Scientist: The target is a MoaD/ThiS family protein from Archaea, and the binder is an antibody Fv. I number each chain sequentially as shown.

Target: MLVKVRAFAQFREILGKEMDMNIPEGSTVLSLLRSIGASSPAFREQAFAGSGGPNDYILLMINRKRIDPLNDLSILLNEGDELAIFPPVAGG

Starting binder, heavy then light chain: VH: EVQLVESGGGVVQPGGSLRLSCAASGFTLRDLGSSWIRQAPGKGLEWVSGISSYKSNTYYRDSVKGRFTISRDNSRKTLYLQMNSLRAEDTAVYYCARRAVDEDTGRTKFYWGQGTTVTVSS VL: DIVMTQTPLSLPVTPGEPASISCRSNQDDEYGVNAGRSEWYLQKPGQSPRLLIYKLSKRASGVPDRFSGSGAGTDFTLRISRVEAEDVGVYYCMQQSFDSSTFGQGTKVDIK

Predicted complex (target, then binder):
Amino acid sequence: MLVKVRAFAQFREILGKEMDMNIPEGSTVLSLLRSIGASSPAFREQAFAGSGGPNDYILLMINRKRIDPLNDLSILLNEGDELAIFPPVAGG
Amino acid sequence: EVQLVESGGGVVQPGGSLRLSCAASGFTLRDLGSSWIRQAPGKGLEWVSGISSYKSNTYYRDSVKGRFTISRDNSRKTLYLQMNSLRAEDTAVYYCARRAVDEDTGRTKFYWGQGTTVTVSS
Amino acid sequence: DIVMTQTPLSLPVTPGEPASISCRSNQDDEYGVNAGRSEWYLQKPGQSPRLLIYKLSKRASGVPDRFSGSGAGTDFTLRISRVEAEDVGVYYCMQQSFDSSTFGQGTKVDIK
Repeated sequence: MLVKVRAFAQFREILGKEMDMNIPEGSTVLSLLRSIGASSPAFREQAFAGSGGPNDYILLMINRKRIDPLNDLSILLNEGDELAIFPPVAGG
Repeated sequence: EVQLVESGGGVVQPGGSLRLSCAASGFTLRDLGSSWIRQAPGKGLEWVSGISSYKSNTYYRDSVKGRFTISRDNSRKTLYLQMNSLRAEDTAVYYCARRAVDEDTGRTKFYWGQGTTVTVSS
Repeated sequence: DIVMTQTPLSLPVTPGEPASISCRSNQDDEYGVNAGRSEWYLQKPGQSPRLLIYKLSKRASGVPDRFSGSGAGTDFTLRISRVEAEDVGVYYCMQQSFDSSTFGQGTKVDIK
């Protein structure tokens, strides 16, 4: 199935503005994020914790709705879904 | 336990310079971003400057751009604020604030120092 | 630049009763990212500020569950379900954007 990943701020330098990803049926938000992290060490360094999941200061959206990067990772993705990824930014 | 300690405050004349430091005591945490926040006597909190974890991008409130420079030395766990061309309006307590990731849980931790006082007067 | 307008500026409270503080940003963005990065702080007399709420509605570690944050668009609210005497101090909202952060003016909360 095809999903769109949009990156913002410093993640645009790391990943590009957007990409279409062909992922297996039954993929979750977490499996998508790990797939991105596997192909991008810089993204993994900025977006993940040592626990193997994302840190909670990044901001994640599915179809323009915020999700919790620690508690909402088992959400199943559907054909045509959009994941937006925002880094920790500005003023620390 | 991680603690932040600011130093470098003092009394200076207008046009003078000071360099503030903020050292972390304890274990180094992976930084998510750091900032300086000030509070003039009897006034509210005011964000001054920030520095990001990625490529150390720097940001400033308009009133300090060109006069203040934030920097970070991760090997020494220290945040700096170089303040030049100081004005009476810069008189305040300056706090450092740092955000860090807890690698075990992925949660964000927040730290504030106790503040260092800058007085700009003739 | 973001401007954060906080109301009320002074809030006398009675222990045991609810209280709320409102904050409004002059900016909204297409994804609501700025709203999703809003924070609330408490500064007790003679102390450094303490983070209460981050990312609009998440309680920081050690913050009692009587504190909650909510918001939509450019409007953000801190609610205290039952005020306690230890809750006195000055409350600040703050919003982070990609290139700046801005505090509200503060709300002084005092016991009546």

Which part of the target does it engage?

Colleague: A mostly loop-built surface: the 48-58 loop, the C-terminal tail from Pro87 to Gly92, a nearby helix carrying Glu45 and Gln46, and strand residues such as Phe8 and Phe86. H: and L: mark the binder's heavy and light chains; residues without a prefix are the target's. Structures and binding effects alike are computed, the latter from how favorably a model rates the interface, and nothing here is measured. This starting design is our first reference.

Scientist: Take H:p.Leu32Ser/L:p.Ser101Leu. Is binding better after these changes, or not?

Colleague: Not; it's predicted to be worse, so the reference stays. H:Leu32, in the first heavy CDR, packs against Tyr57 and Pro88. Serine only grazes them, probably because it is too small and polar to fill a greasy contact. In the third light CDR, L:Leu101 does gain packing on Ala90, where serine has only a light touch. The two changes come together, so neither can be blamed alone.

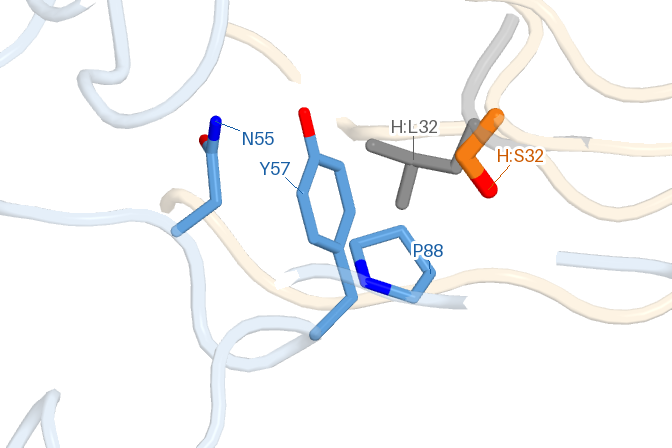
Close-up of H:p.Leu32Ser near the target's Asn55, Tyr57 and Pro88, with the old side chain gray, the new one orange and the target's residues blue. Each close-up shows one of several predicted models, with close polar atoms joined by dashes; a bond that most other predictions lack is treated as absent in the text.

Scientist: And H:p.Tyr54Gln, in the second heavy CDR? Should I expect it to leave binding to the target intact, or change it?

Colleague: Leave it intact, as far as the model can tell; the reference stays. H:Tyr54 lies over Gln10, Ile14 and Gln46, while glutamine keeps only Gln46. Its neighbor H:Ser53 also loses a hydrogen bond to Gln46. Those losses would suggest weaker binding, so the contacts don't explain the unchanged prediction.

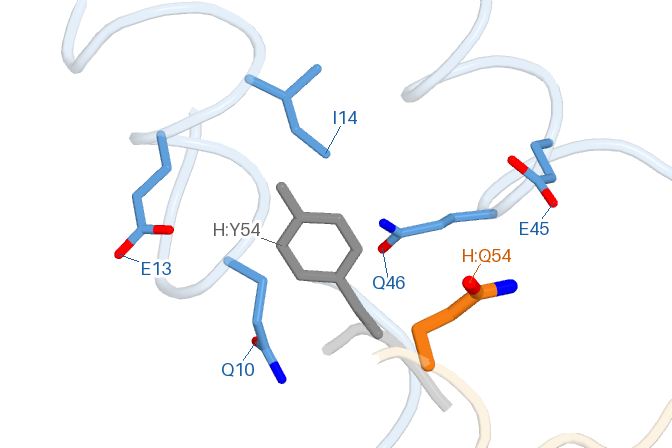
Close-up of H:p.Tyr54Gln with the target's Gln10, Glu13, Ile14, Glu45 and Gln46.

Scientist: Next, H:p.Asp102Ser/L:p.Tyr31Gly/L:p.Glu39Lys. Should I expect this to boost binding?

Colleague: No, expect a steep decline; the reference stays. L:Tyr31, in the first light CDR, packs on Phe8, Met61, Arg64 and Phe86. Glycine has no side chain to do that, which is a likely part of the loss. H:Asp102 and L:Glu39 make only slight contacts, with Ala49 and Tyr57. The model finds no reliable placement for any of the three new residues, so their separate effects stay unknown.

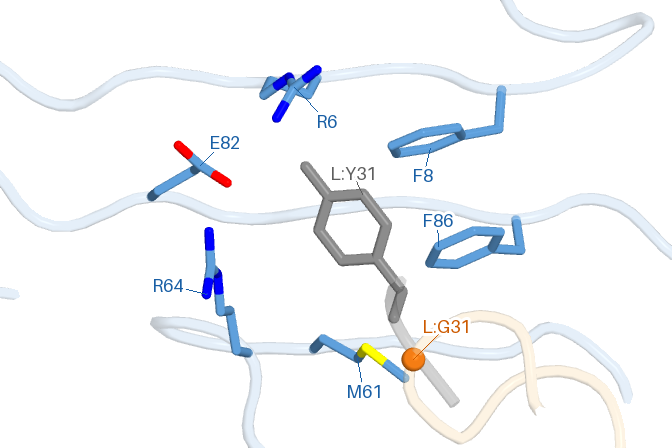
Close-up of L:p.Tyr31Gly with the target's Arg6, Phe8, Met61, Arg64, Glu82 and Phe86.

Scientist: What about H:p.Gly50Lys/H:p.Arg99Leu/L:p.Gln96Glu: is binding better afterwards, or not?

Colleague: Not better; predicted unchanged, and the reference stays. H:Arg99, in the third heavy CDR, hydrogen-bonds to Tyr57 and to the backbone of Gly92. Leucine gives up both bonds but packs on Tyr57, Pro88 and Val89. Meanwhile H:Lys50 and L:Glu96 each gain a hydrogen bond to the backbone of Gly92, though L:Gln96's bond to Tyr57 goes. The antibody also shifts on the target. Gains and losses may simply offset each other.

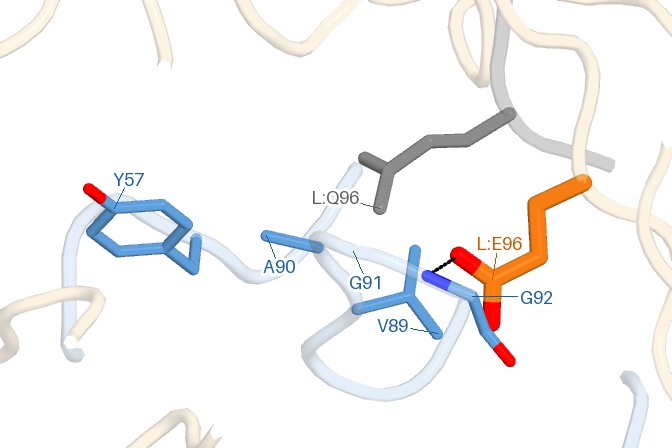
Close-up of L:p.Gln96Glu with the target's Tyr57, Val89, Ala90, Gly91 and Gly92.

Scientist: Now H:p.Ser34Gln/H:p.Arg99Tyr/H:p.Val101Trp. Does it leave binding intact, or change it?

Colleague: Change it, for the worse, by the model's estimate; the reference stays. H:Trp101 reaches more of the target than valine does, adding Phe48 and Pro54 to Ala49 and Asn55. But H:Tyr99 keeps only the packing on Tyr57, without arginine's hydrogen bonds, and H:Glu103 loses its bonds to Gly50. H:Gln34 still just grazes Gly91. Perhaps the bulky tryptophan disturbs its own loop, but the three changes can't be separated.

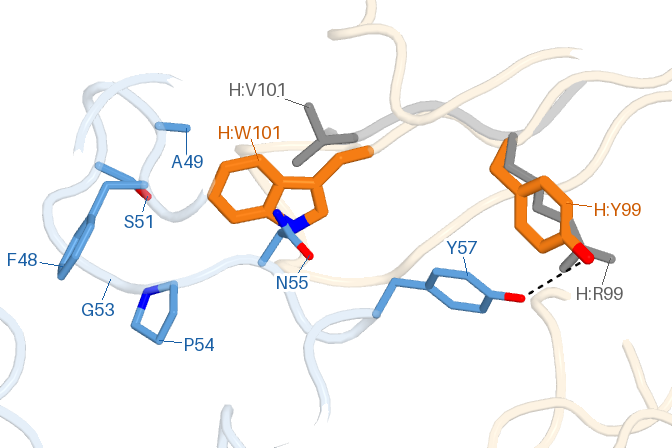
Close-up of H:p.Val101Trp and H:p.Arg99Tyr with the target's Phe48, Ala49, Ser51, Gly53, Pro54, Asn55 and Tyr57.

Scientist: Should I expect H:p.Ser56Gly/L:p.Arg37Leu to boost binding?

Colleague: No, expect no change; the reference stays. H:56 has no steady contact with the target before or after. L:Arg37, in the first light CDR, packs on Val89 and hydrogen-bonds to the backbone of Pro87. Leucine keeps the packing and loses the bond. Its nonpolar side chain suits Val89, which may be why the swap is tolerated.

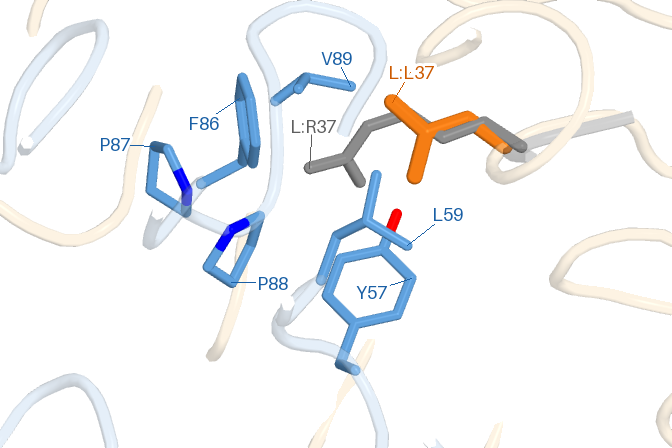
Close-up of L:p.Arg37Leu with the target's Tyr57, Leu59, Phe86, Pro87, Pro88 and Val89.

Scientist: Then H:p.Gly106Lys, in the third heavy CDR. Is binding better, or not?

Colleague: Not better; predicted unchanged, so the reference stays. The backbone pairing between H:106 and Asp56 survives, and the lysine side chain adds packing on Ala49, Gly53 and Leu70. Against that, H:Glu103 loses its backbone pairing with Gly50 and Ser51, and L:Lys58 loses its salt bridge with Asp56. New contacts at one spot seem to be paid for nearby.

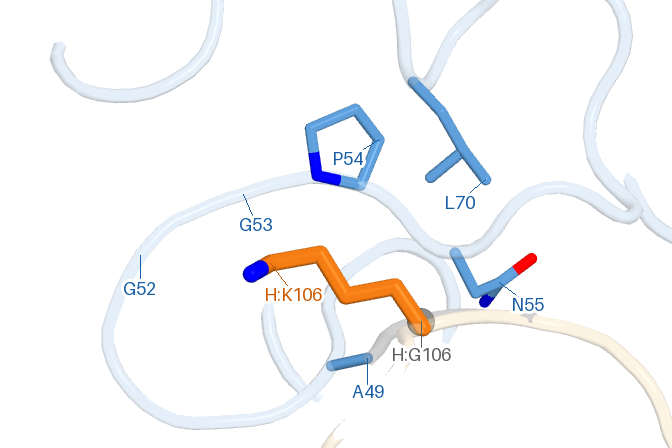
Close-up of H:p.Gly106Lys with the target's Ala49, Gly52, Gly53, Pro54, Asn55 and Leu70.

Scientist: On to L:p.Gln96Gly, in the third light CDR. Should I expect binding to stay intact, or change?

Colleague: Change, for the better, in the model's view. This variant becomes the reference. L:Gln96's hydrogen bond to Tyr57 disappears, and glycine merely grazes Pro88. Around it, H:Tyr59 gains packing on Gly91 and H:Arg99 on Val89, perhaps because the smaller residue leaves room. There are costs too: H:Arg99 loses its bond to Tyr57, and H:Lys55 its salt bridge with Glu13. As the only change, this one earns the predicted gain.

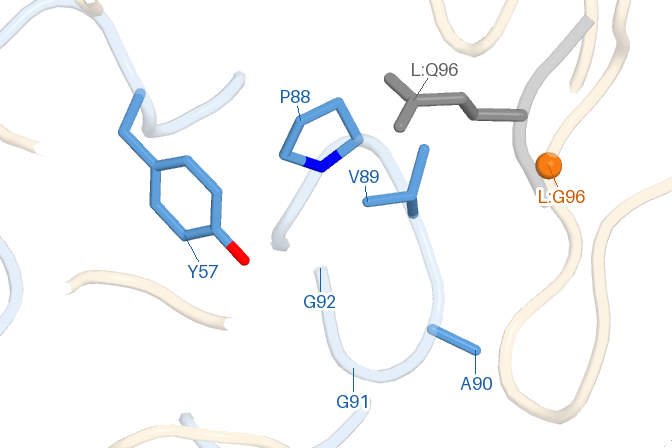
Close-up of L:p.Gln96Gly with the target's Tyr57, Pro88, Val89, Ala90, Gly91 and Gly92.

Scientist: On that new reference, H:p.Lys55Gly/H:p.Glu103Asp/L:p.Arg37Tyr. Should I expect a boost?

Colleague: No, the model expects no change; the reference stays. L:Arg37 now packs on Phe86 and Pro88. Tyrosine packs on Leu59 and Val89 instead, and hydrogen-bonds to the backbone of Leu59, Phe86 and Pro87. H:Asp103 keeps glutamate's bonds to Gly50 and Ser51, and H:Gly55 gives up only a faint touch on Glu13. Elsewhere, H:Ser53 loses its bond to Gln46 and H:Tyr59 its packing on Gly91, which may cancel the tyrosine's gains.

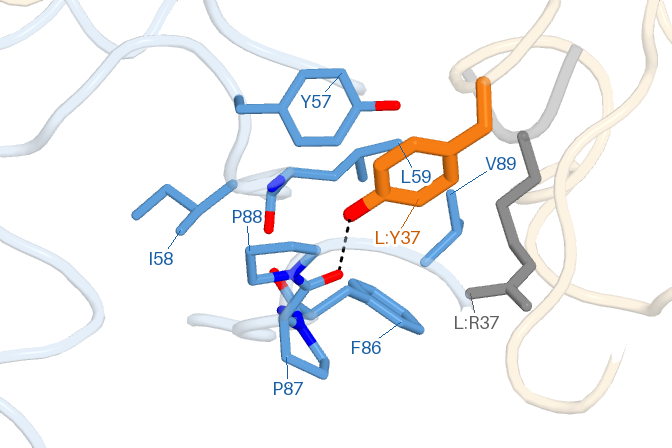
Close-up of L:p.Arg37Tyr with the target's Tyr57, Ile58, Leu59, Phe86, Pro87, Pro88 and Val89.

Scientist: L:p.Ser101Gln alone, then. Is binding better after it, or not?

Colleague: Not; it's predicted to be far worse, and the reference stays. L:Ser101, in the third light CDR, only brushes Val89 and Ala90, so little contact is at stake. With glutamine, the model can't place the residue reliably. That leaves no contacts to explain the size of the drop.

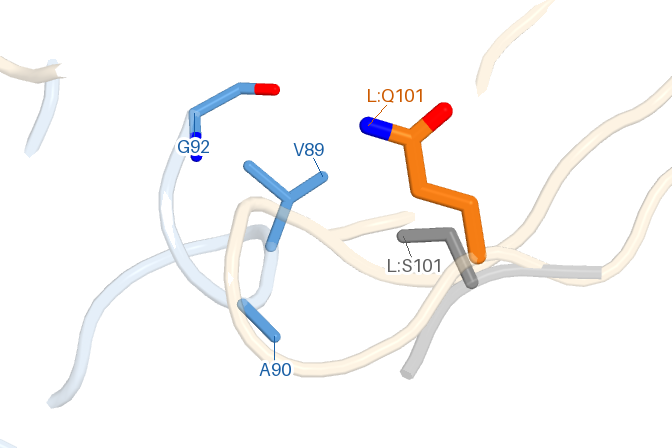
Close-up of L:p.Ser101Gln, laid onto the earlier design's pose, with the target's Val89, Ala90 and Gly92.

Scientist: Now L:p.Gly36Asp/L:p.Arg37Tyr. Does it leave binding intact, or change it?

Colleague: Change it, for the better, on the model's reckoning, and the pair becomes the reference. L:Gly36 barely meets the target, whereas aspartate packs on Leu59 and forms a salt bridge with Arg66. That pairing of opposite charges is a plausible source of the gain. L:Tyr37 packs on Leu59 and Val89 and hydrogen-bonds to the backbone of Pro87. The same tyrosine brings no predicted gain alongside H:p.Lys55Gly/H:p.Glu103Asp, but no variant tests either light-chain change alone.

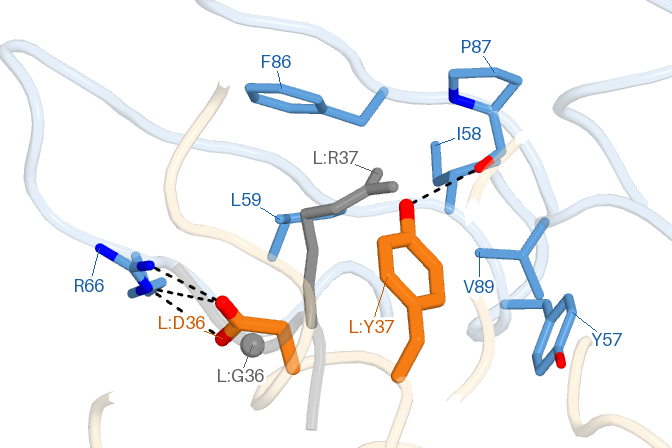
Close-up of L:p.Arg37Tyr and L:p.Gly36Asp with the target's Tyr57, Ile58, Leu59, Arg66, Phe86, Pro87 and Val89.

Scientist: With L:Asp36 and L:Tyr37 in place, try L:p.Ser101Gln again. Should I expect it to boost binding?

Colleague: Yes, a boost is likely according to the model, and this variant becomes the reference. L:Ser101 has no steady contact here, while glutamine's longer polar side chain hydrogen-bonds to the backbone of Ala90. H:Ser34 also gains a backbone pairing with Gly91, though H:Trp47 loses packing there and L:Phe98 loses Val89. The same change is predicted to be very harmful without L:Asp36 and L:Tyr37, so its value depends on its surroundings. The contacts don't show why.

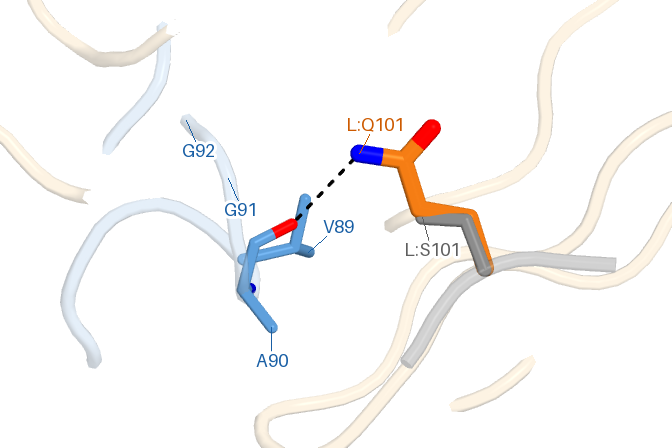
Close-up of L:p.Ser101Gln with the target's Val89, Ala90, Gly91 and Gly92.

Scientist: H:p.Thr108Tyr/L:p.Lys55Glu/L:p.Ser100Thr: is binding better, or not?

Colleague: Not; it's predicted to be far worse, so the reference stays. H:Thr108 hydrogen-bonds to Asp56 through both side chain and backbone, and tyrosine keeps only the packing on Tyr57. L:Lys55, in the second light CDR, hydrogen-bonds to the backbone of Asp56, Tyr57 and Ile58. Glutamate loses all three, and its negative charge is probably unwelcome near Asp56. L:100 just touches Ala90 either way. The blame can't be divided between the first two.

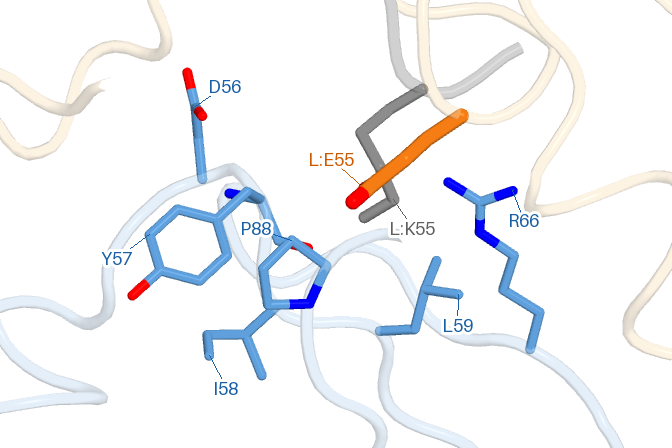
Close-up of L:p.Lys55Glu with the target's Asp56, Tyr57, Ile58, Leu59, Arg66 and Pro88.

Scientist: Next, H:p.Arg107Lys/H:p.Phe110Arg/L:p.Asn34Gly. Intact, or changed?

Colleague: Changed, for the better, the model suggests, and this becomes the reference. In the third heavy CDR, H:Phe110 packs on Tyr57. Arginine trades that for a hydrogen bond to the backbone of Gly92, a polar contact that may help. H:Lys107 settles on Asp56, which arginine only skims; both are positively charged beside an acid. L:34 has no steady contact before or after. The three changes share the credit.

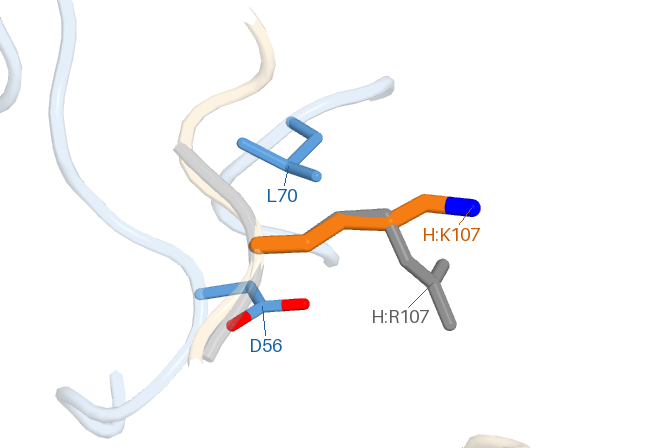
Close-up of H:p.Arg107Lys with the target's Asp56 and Leu70.

Scientist: Should I expect H:p.Arg30Phe/H:p.Val101Ile/L:p.Tyr37Pro to boost binding?

Colleague: No, expect a sharp decline; the reference stays. H:Arg30, in the first heavy CDR, has a salt bridge with Glu45 and a hydrogen bond to the backbone of Phe48. Uncharged phenylalanine can't replace that salt bridge, and only grazes the area. L:Tyr37 packs on Tyr57, Leu59, Phe86 and Val89 and bonds to the backbone of Phe86 and Pro87; proline keeps none of this and touches Pro88 instead. H:Ile101 holds Asn55 but loses Ala49. The changes aren't tested apart.

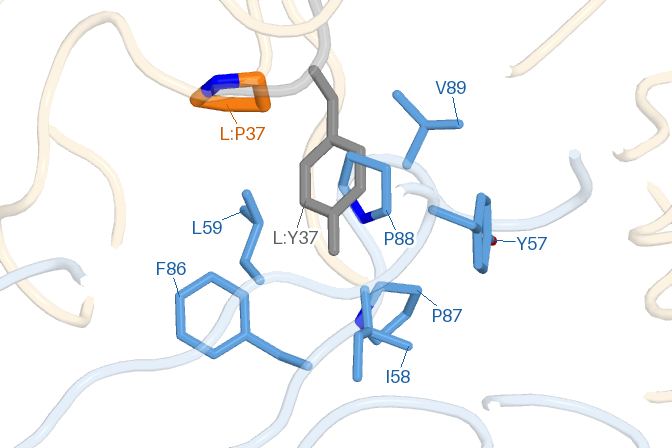
Close-up of L:p.Tyr37Pro with the target's Tyr57, Ile58, Leu59, Phe86, Pro87, Pro88 and Val89.

Scientist: H:p.Leu32Tyr/L:p.Tyr31Met: is binding better afterwards, or not?

Colleague: Not; the prediction is worse, and the reference stays. H:Leu32 packs on Gln46, Tyr57 and Pro88. Tyrosine keeps Gln46 and gains a hydrogen bond to the backbone of Phe48, but leaves Tyr57 and Pro88. L:Met31 still packs on Phe8 and Phe86 but loses Ala9. Lost nonpolar packing is a reasonable explanation, though the two changes can't be told apart.

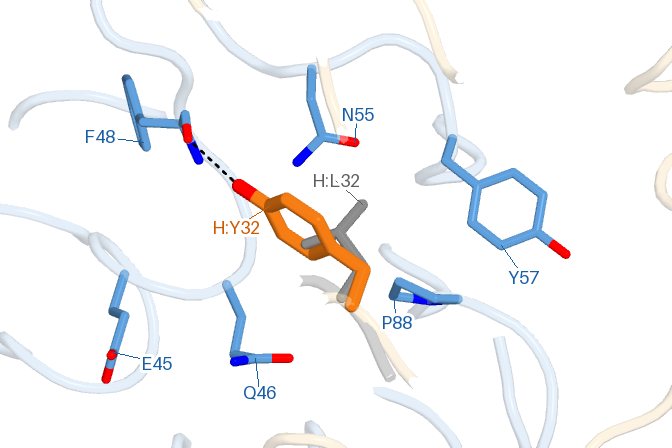
Close-up of H:p.Leu32Tyr with the target's Glu45, Gln46, Phe48, Asn55, Tyr57 and Pro88.

Scientist: And H:p.Tyr59Met/L:p.Lys58Asn/L:p.Phe98Val. Does binding stay intact, or change?

Colleague: It changes, for the worse, and by a lot in the model's estimate; the reference stays. L:Phe98, in the third light CDR, packs on Ala9, Phe86, Pro87 and Val89, while the smaller valine reaches only Ala9. L:Lys58 has a salt bridge with Asp68 that uncharged asparagine can't make. H:Met59 keeps its packing on Ala90. The first two losses look the more telling, but that is an inference from a joint change.

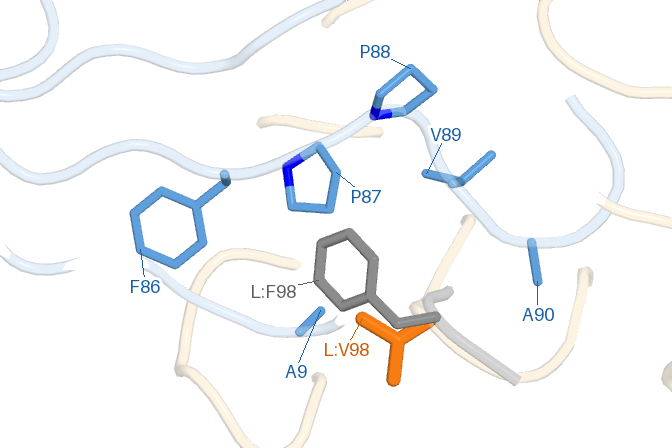
Close-up of L:p.Phe98Val with the target's Ala9, Phe86, Pro87, Pro88, Val89 and Ala90.

Scientist: So which design stands at the end?

Colleague: The reference that combines L:p.Gln96Gly, L:p.Gly36Asp/L:p.Arg37Tyr, L:p.Ser101Gln and H:p.Arg107Lys/H:p.Phe110Arg/L:p.Asn34Gly. It is predicted to bind far better than the starting design, though whether it binds at all is unknown.

Final binder, heavy then light chain: VH: EVQLVESGGGVVQPGGSLRLSCAASGFTLRDLGSSWIRQAPGKGLEWVSGISSYKSNTYYRDSVKGRFTISRDNSRKTLYLQMNSLRAEDTAVYYCARRAVDEDTGKTKRYWGQGTTVTVSS VL: DIVMTQTPLSLPVTPGEPASISCRSNQDDEYGVGADYSEWYLQKPGQSPRLLIYKLSKRASGVPDRFSGSGAGTDFTLRISRVEAEDVGVYYCMQGSFDSQTFGQGTKVDIK

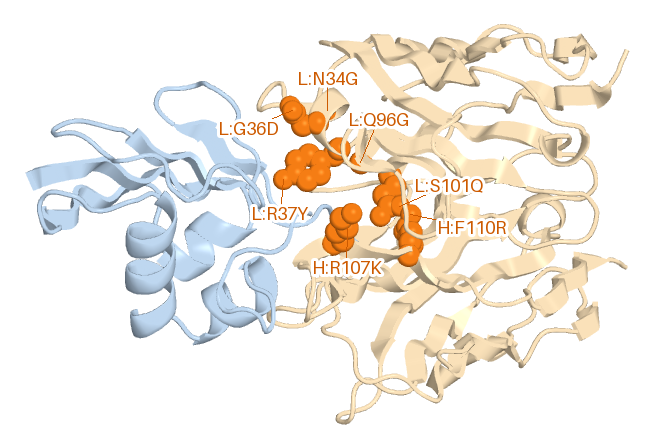
The whole final complex, with the target pale blue, the binder pale orange and the side chains that differ from the start shown as orange spheres.

Scientist: What does this target want from a binder, then?

Colleague: The predictions favor nonpolar and aromatic side chains against Tyr57, Phe86 and the Pro87-Val89 stretch. H:Leu32, L:Tyr31 and L:Phe98 do that work, and every variant that replaces one of them is predicted to be worse, always alongside other changes. L:37 is more forgiving: leucine and tyrosine both serve, while proline appears only in a much poorer variant.

Charge should match. The predictions favor positive side chains near the target's acids: H:Arg30 at Glu45, L:Lys58 at Asp68, and H:Lys107 at Asp56. L:Lys55 also belongs close to Asp56, and L:Asp36 suits Arg66. H:Thr108 adds hydrogen bonds to Asp56.

Along the tail, polar side chains that reach the backbone look useful, as H:Arg110 and L:Gln101 do, but L:Gln101 is favored only in the later setting. At L:96, glycine is the one small replacement with a predicted gain of its own.

What to avoid is shrinking the nonpolar contacts, removing or reversing the charges that face Glu45, Asp56 and Asp68, and assuming that extra bulk helps: H:Trp101 and H:Lys106 both add contacts without a predicted gain. Most of these lessons come from joint changes, so single changes at H:32, L:31, L:55 and L:98 would be the most informative to test next.